The starting design was a nanobody set against a helical face of the endoribonuclease YoeB. Structures and effects on binding were all computed with a model, and none was measured.

Target: MKQSNWQVKMVRSARGDLKKVRQSYLRDTFSEILATLKTNPFEETQSFEKLTPPAAGKYSRRLNGQHRVVYKVDKAKQIVTILSLSAWPHYK

Starting nanobody: EVQLVESGGGLVQTGDSLRLSCAASGSTPGIVVMAWFRQAPGKQRELVARVNIKLETYYADFAKVRFTISRDTAKQTVYLQMSSLRPEDTAVYYCAVVKGFDWYWGQGTQVTVSS

Computed backbone of the complex, before any changes:
């Protein structure tokens, strides 16, 4: 049976942050965000936001009031790449 | 390492209700999300609803009014109450869970709604 259509990858720097998230109260929220990314990275949940500038093709979802998952999407290959798990300023 | 067994599917008439159940067994500690997906003939699998360990839910638009997901964490079981069924709800319904960073899937249960 075919599963979700999106492959999710992480840049190396985000993998370090992943260890911190896994050991924190944010672990389960991150797992839910990851599940969403694997099925529909454009789902309008989890405070979904397309980041400025739009041409950068970056999106975010909220882990909590201070932390976001920032990612980019390659629609043609159906690949999501997680760029950051830390507190990213909204003013980019 | 996680086994999922769906039950409750069947043939019903337009307007009927069904309750799907899915029990998780095996390596179940760490299940964060339990969910239902469906796949109609010739279509791609789509999310119906999911629920996390805080019992927060998300529903696809087509499911918001007529379907209710619930979770019994002690039994590691997720339910989908489907009401006011329509022929377009005909599909194989799949239970799925997220453990760690992976999805685990059941074999599916057929729901067929006749007009």

Numbering is sequential along each chain, without an antibody scheme. The binder's CDR3 lay along the helices, with Phe101 among target Leu18, Arg22, Phe30 and Leu34, and Trp103 against Ala35, Lys38 and Thr39. CDR2 faced the target's acidic Glu32 and Glu43. Each trial was made from, and compared with, the best design so far, called the template.

## Trial 1: CDR2

Swapping Arg50 to Asp and Tyr58 to Trp made predicted affinity fall sharply. Arg50 had formed a salt bridge with target Glu43 and a hydrogen bond with Thr36, while Tyr58 rested against Glu43 and Thr45. The variant could not be placed reliably, perhaps because Asp would repel Glu43.

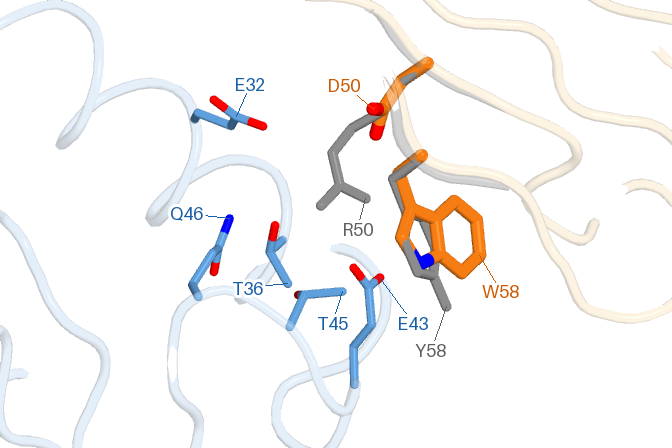
Arg50 to Asp and Tyr58 to Trp, overlaid on the earlier pose near target Thr36, Glu43 and Thr45, with old side chains gray, new ones orange and target residues blue. Dashes in these pictures mark polar contacts in a single prediction; the description keeps to bonds found in a majority of the models.

## Trial 2: CDR2 and CDR3

With Arg50 to Tyr and Gly100 to His, the design was far less likely to bind, by the model. Tyr cannot replace Arg's charge, and His added bulk where Gly100's backbone had hydrogen-bonded to target Ser31. With no dependable pose, the cause remained unclear.

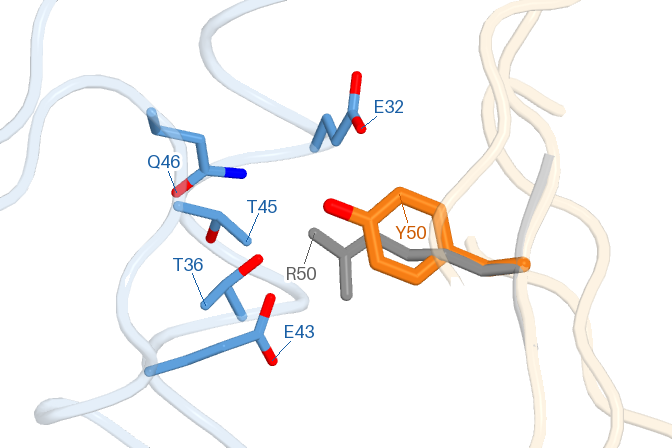
Arg50 to Tyr, overlaid on the earlier pose near target Thr36 and Glu43.

## Trial 3: CDR2 and CDR3

Arg50 to Gln, Ile53 to Lys and Trp103 to Val brought a large fall in predicted affinity. Ile53 had made no lasting contact, but the other swaps removed the charge facing target Glu43 and the ring covering Ala35, Lys38 and Thr39. The pose became uncertain.

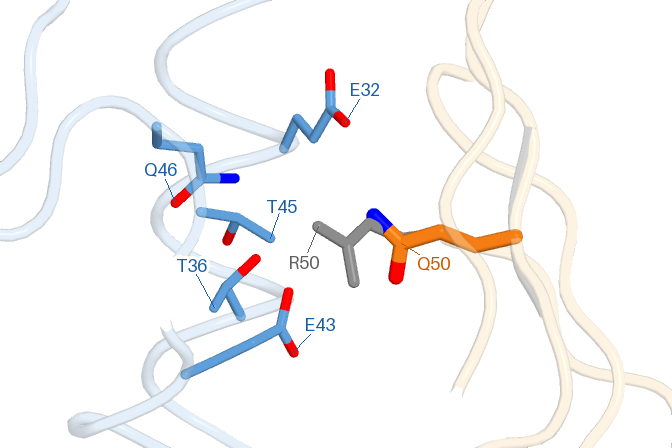
Arg50 to Gln, overlaid on the earlier pose near target Thr36 and Glu43.

## Trial 4: CDR1 and CDR3

Predicted affinity fell steeply after Val33 to Pro and Phe101 to Tyr. Val33 had only grazed target Glu32, whereas Phe101 occupied a largely hydrophobic patch. Proline may have distorted CDR1, or the added hydroxyl may have fitted poorly, but no reliable pose emerged to distinguish these possibilities.

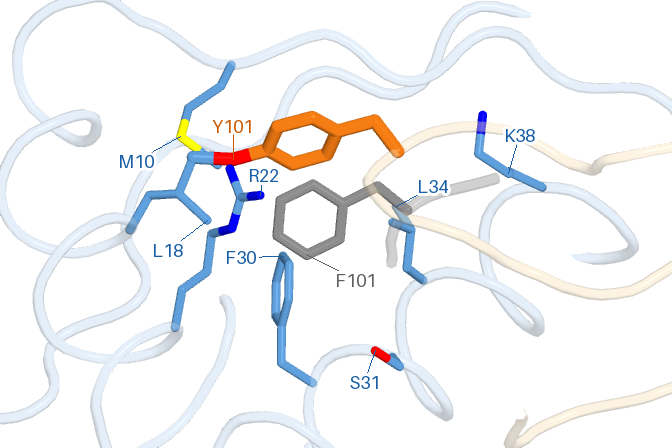
Phe101 to Tyr beside target Leu18, Arg22, Phe30 and Leu34.

## Trial 5: CDR1 and CDR3

Val33 to Glu, Val98 to Gln and Trp103 to Phe left the nanobody much less likely to bind, by the model. Both valines had made only light contact, Val33 with target Glu32 and Val98 with Ser31 and Ala35. Placing an acid beside Glu32 was one plausible problem, though the variant's position was uncertain.

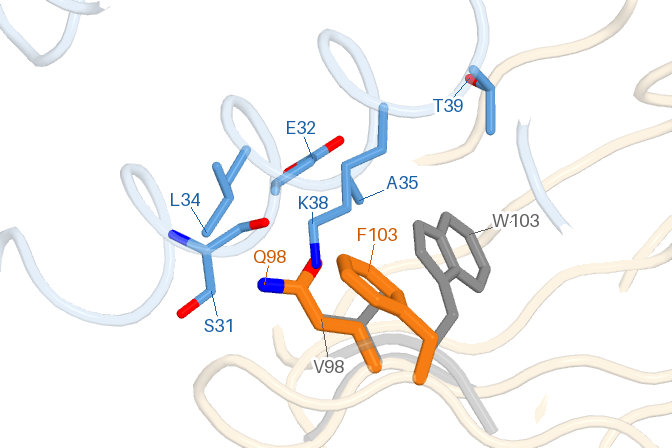
Trp103 to Phe and Val98 to Gln, overlaid on the earlier pose near target Ser31, Ala35 and Lys38.

## Trial 6: CDR2

After Ile53 to Lys and Lys54 to Arg, predicted affinity rose. Neither old residue had held a steady contact. Now Lys53 formed a salt bridge with target Asp28, and Arg54 another with Glu32, suggesting that these long, positive side chains suited the helix's acidic edge. This variant became the template.

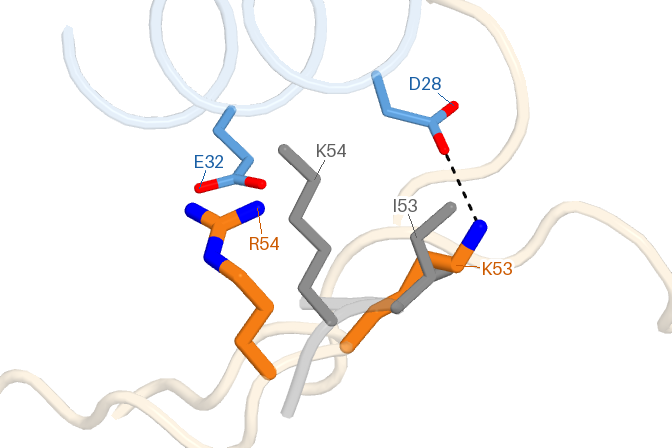
Ile53 to Lys and Lys54 to Arg beside target Asp28 and Glu32.

## Trial 7: CDR2 and CDR3

Lys53 to Gly and Gly100 to Val lowered predicted affinity. Val100 kept the backbone hydrogen bond to target Ser31, but Gly53 could not reach Asp28, making the lost salt bridge the likelier explanation.

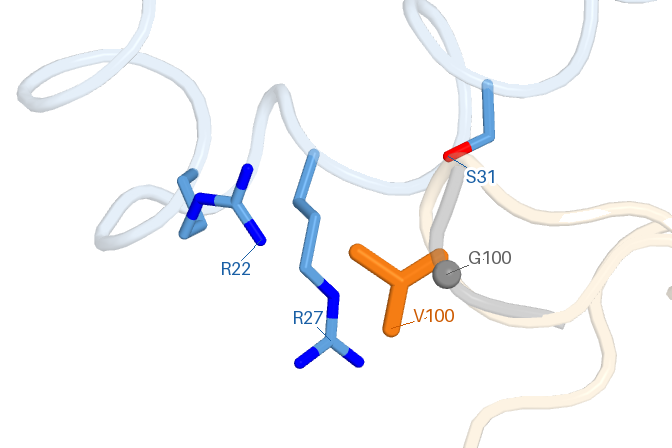
Gly100 to Val near target Arg22, Arg27 and Ser31.

## Trial 8: CDR1, CDR2 and CDR3

A variant with Val33 to Pro, Asn52 to Asp and Gly100 to Phe was far less likely to bind, by the model. Asn52 had hydrogen-bonded to target Glu32, which Asp would tend to repel. Without a trustworthy pose, this effect could not be separated from those of the proline or the new ring.

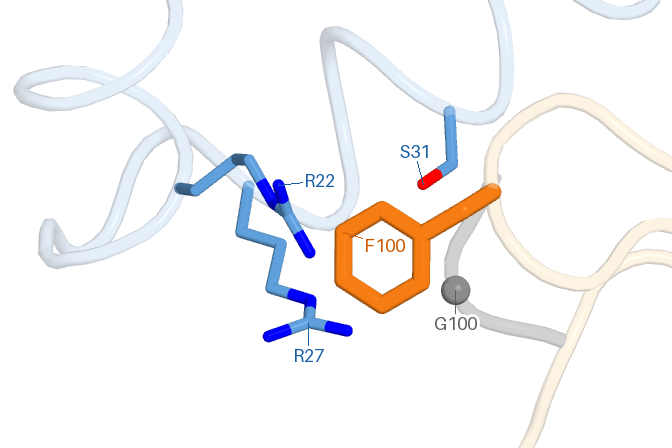
Gly100 to Phe, overlaid on the earlier pose near target Arg22, Arg27 and Ser31.

## Trial 9: CDR2 and CDR3

Predicted affinity dropped heavily with Asn52 to Glu, Tyr58 to Asp and Trp103 to Tyr. Two acids replaced neutral residues that had touched target Glu32 and Glu43, and a smaller ring replaced the one against Ala35 and Lys38. Repulsion was a plausible cause, but the pose was unresolved.

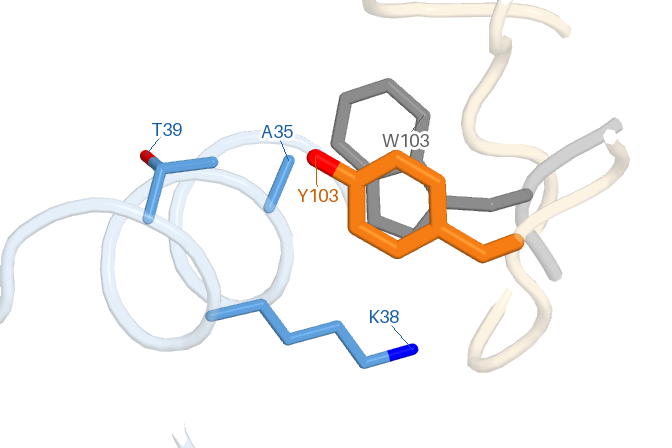
Trp103 to Tyr beside target Ala35, Lys38 and Thr39.

## Trial 10: CDR2 and CDR3

Arg50 to Tyr with Trp103 to Gln also produced a steep fall in predicted affinity. The swaps removed both the charge paired with target Glu43 and the aromatic surface against Ala35 and Lys38. No convincing placement was found.

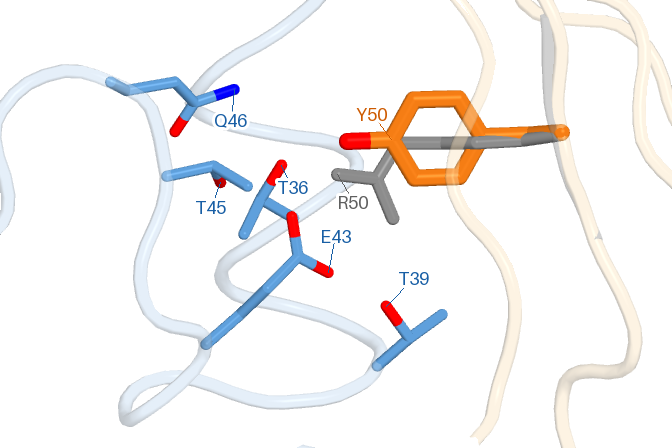
Arg50 to Tyr, overlaid on the earlier pose near target Thr36, Thr39 and Glu43.

## Trial 11: CDR1 and CDR2

Pro29 to Phe and Lys53 to Ile made the design less likely to bind, by the model. Position 29 had no steady contact either way, while Ile53 merely brushed target Asp28, probably a poor substitute for the salt bridge. Binder Val32 also lost contact with Ser31, and Trp103 with Lys38.

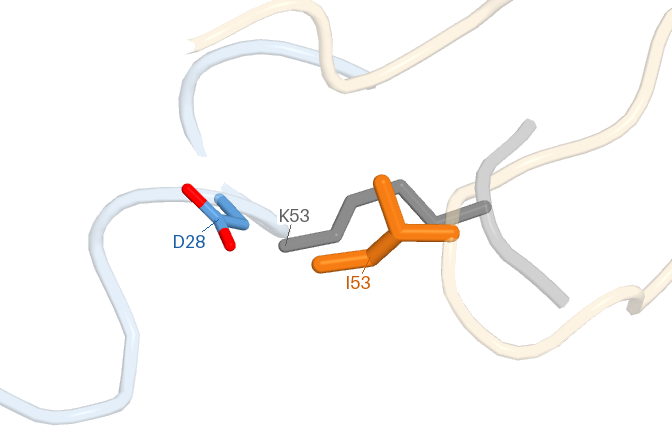
Lys53 to Ile beside target Asp28.

## Trial 12: CDR2

Predicted affinity fell with Arg50 to Ser and Tyr58 to Leu. The short Ser50 made no lasting contact, and Leu58 touched target Thr45 but not Glu43. Both positions had thus let go of Glu43, which may explain why the nanobody shifted.

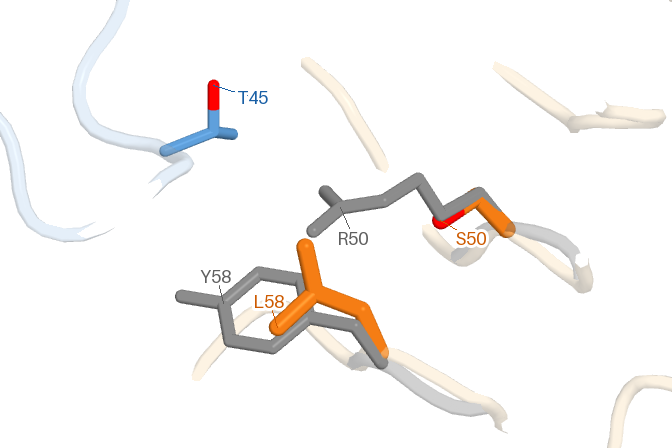
Tyr58 to Leu and Arg50 to Ser near target Thr45, with the old binder overlaid on the new pose.

## Trial 13: CDR2 and CDR3

Following Asn52 to Asp and Trp103 to Phe, the nanobody was less likely to bind, by the model. Phe103 preserved the contacts with target Ala35 and Lys38. Asp52, however, traded a hydrogen bond to Glu32 for a close meeting of negative charges, the more probable cause.

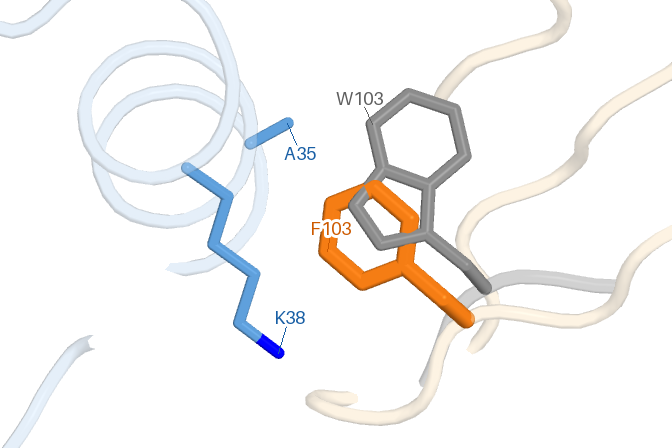
Trp103 to Phe beside target Ala35 and Lys38.

## Trial 14: CDR1 and CDR3

Val32 to Pro and Phe101 to Glu raised predicted affinity. Pro32 stayed against target Asp28 and Ser31 but left Glu32. Glu101 gave up Phe's broad hydrophobic contact and formed a salt bridge with Arg22.

Elsewhere, the backbones of framework Arg45 and Leu47 gained hydrogen bonds to target Asn5 and Ser4, and Val33 met Ala35. Binder Asn52 lost its hydrogen bond to Glu32, and Tyr58 left Thr45. The gains apparently outweighed the losses, though neither swap could be credited alone. This became the template.

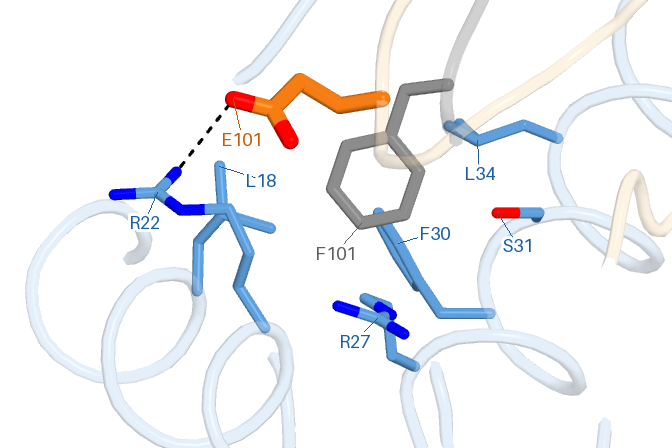
Phe101 to Glu among target Leu18, Arg22, Phe30 and Leu34.

## Trial 15: CDR1 and CDR3

With Gly30 to Ser and Gly100 to Asn, predicted affinity fell. Ser30 gained a hydrogen bond to target Asp28, but Asn100 lost the backbone bond to Ser31. The pose shifted, bringing binder Glu101 against Phe30, Ser31 and Leu34 while breaking both new framework bonds and Val33's contact with Ala35. Those losses may have dominated.

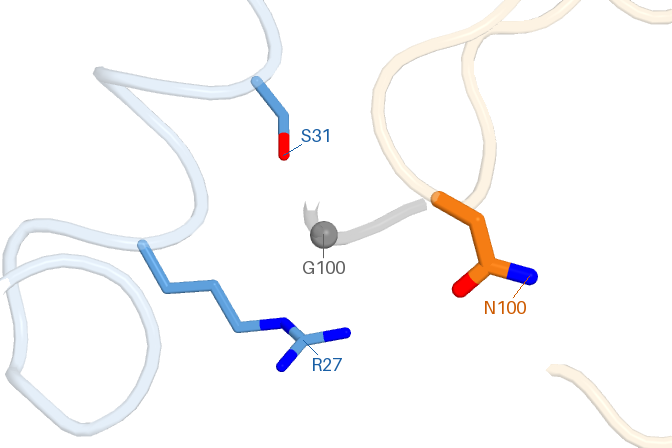
Gly100 to Asn near target Arg27 and Ser31.

## Trial 16: CDR3

Val98 to Met, Gly100 to Phe and Glu101 to Met made the design more likely to bind, by the model. Met98 added target Leu34 to Val's contacts with Ser31 and Ala35. Phe100 kept the backbone bond to Ser31 and spread over Leu18, Val21, Arg22, Arg27 and Phe30. Met101 surrendered the Arg22 salt bridge but reached Leu18, Phe30 and Leu34, its backbone bonding to Lys38.

Binder Trp103 and Trp105 lost contact with Lys38, but fuller coverage of the hydrophobic patch probably compensated. Phe100 had also appeared in trial 8, so its companions evidently mattered. All three swaps were kept.

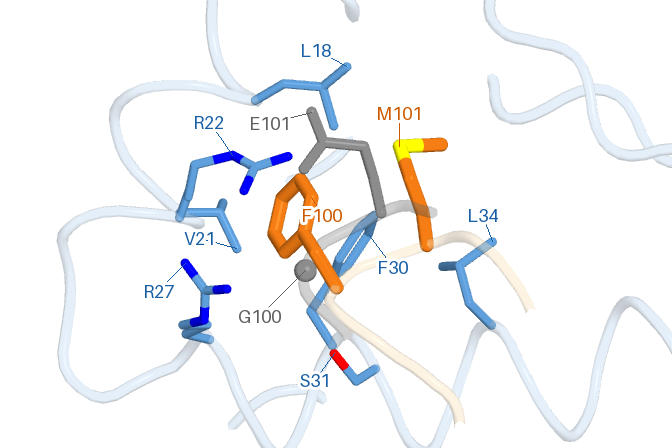
Gly100 to Phe and Glu101 to Met among target Leu18, Val21, Arg22, Phe30 and Leu34.

## What the predictions favor

The best design combined Pro32, Lys53, Arg54, Met98, Phe100 and Met101. Its interface was confidently modelled, and its predicted affinity was far above the start's.

Final nanobody: EVQLVESGGGLVQTGDSLRLSCAASGSTPGIPVMAWFRQAPGKQRELVARVNKRLETYYADFAKVRFTISRDTAKQTVYLQMSSLRPEDTAVYYCAVMKFMDWYWGQGTQVTVSS

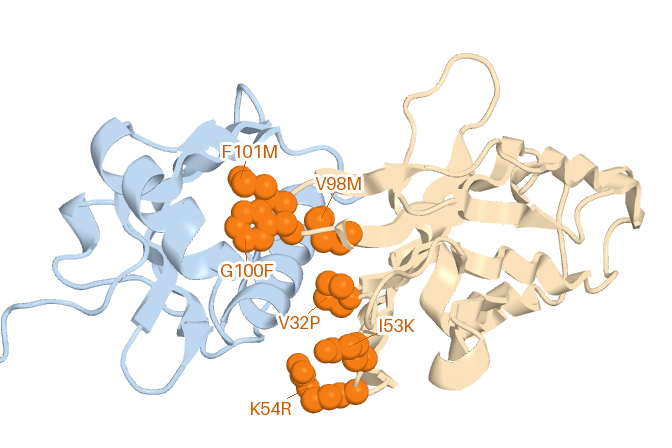
The final complex, with the target pale blue, the binder pale orange and side chains differing from the start as orange spheres.

The predictions favored hydrophobic side chains at binder positions 98, 100 and 101, covering the target's patch around Leu18, Phe30 and Leu34, although Glu101 paired with Arg22 was also workable. An aromatic residue at 103 stayed against Ala35, and backbone hydrogen bonds to Ser31, Lys38, Ser4 and Asn5 accompanied the best fit.

In CDR2 they favored positive charge, with Arg50 facing target Glu43, Lys53 facing Asp28 and Arg54 facing Glu32, alongside neutral Asn52 and Tyr58. They disfavored variants that removed Arg50 or Lys53, put acids near Glu32 or Glu43, or carried Pro33. Because every trial combined swaps, these single-position preferences remain inferences.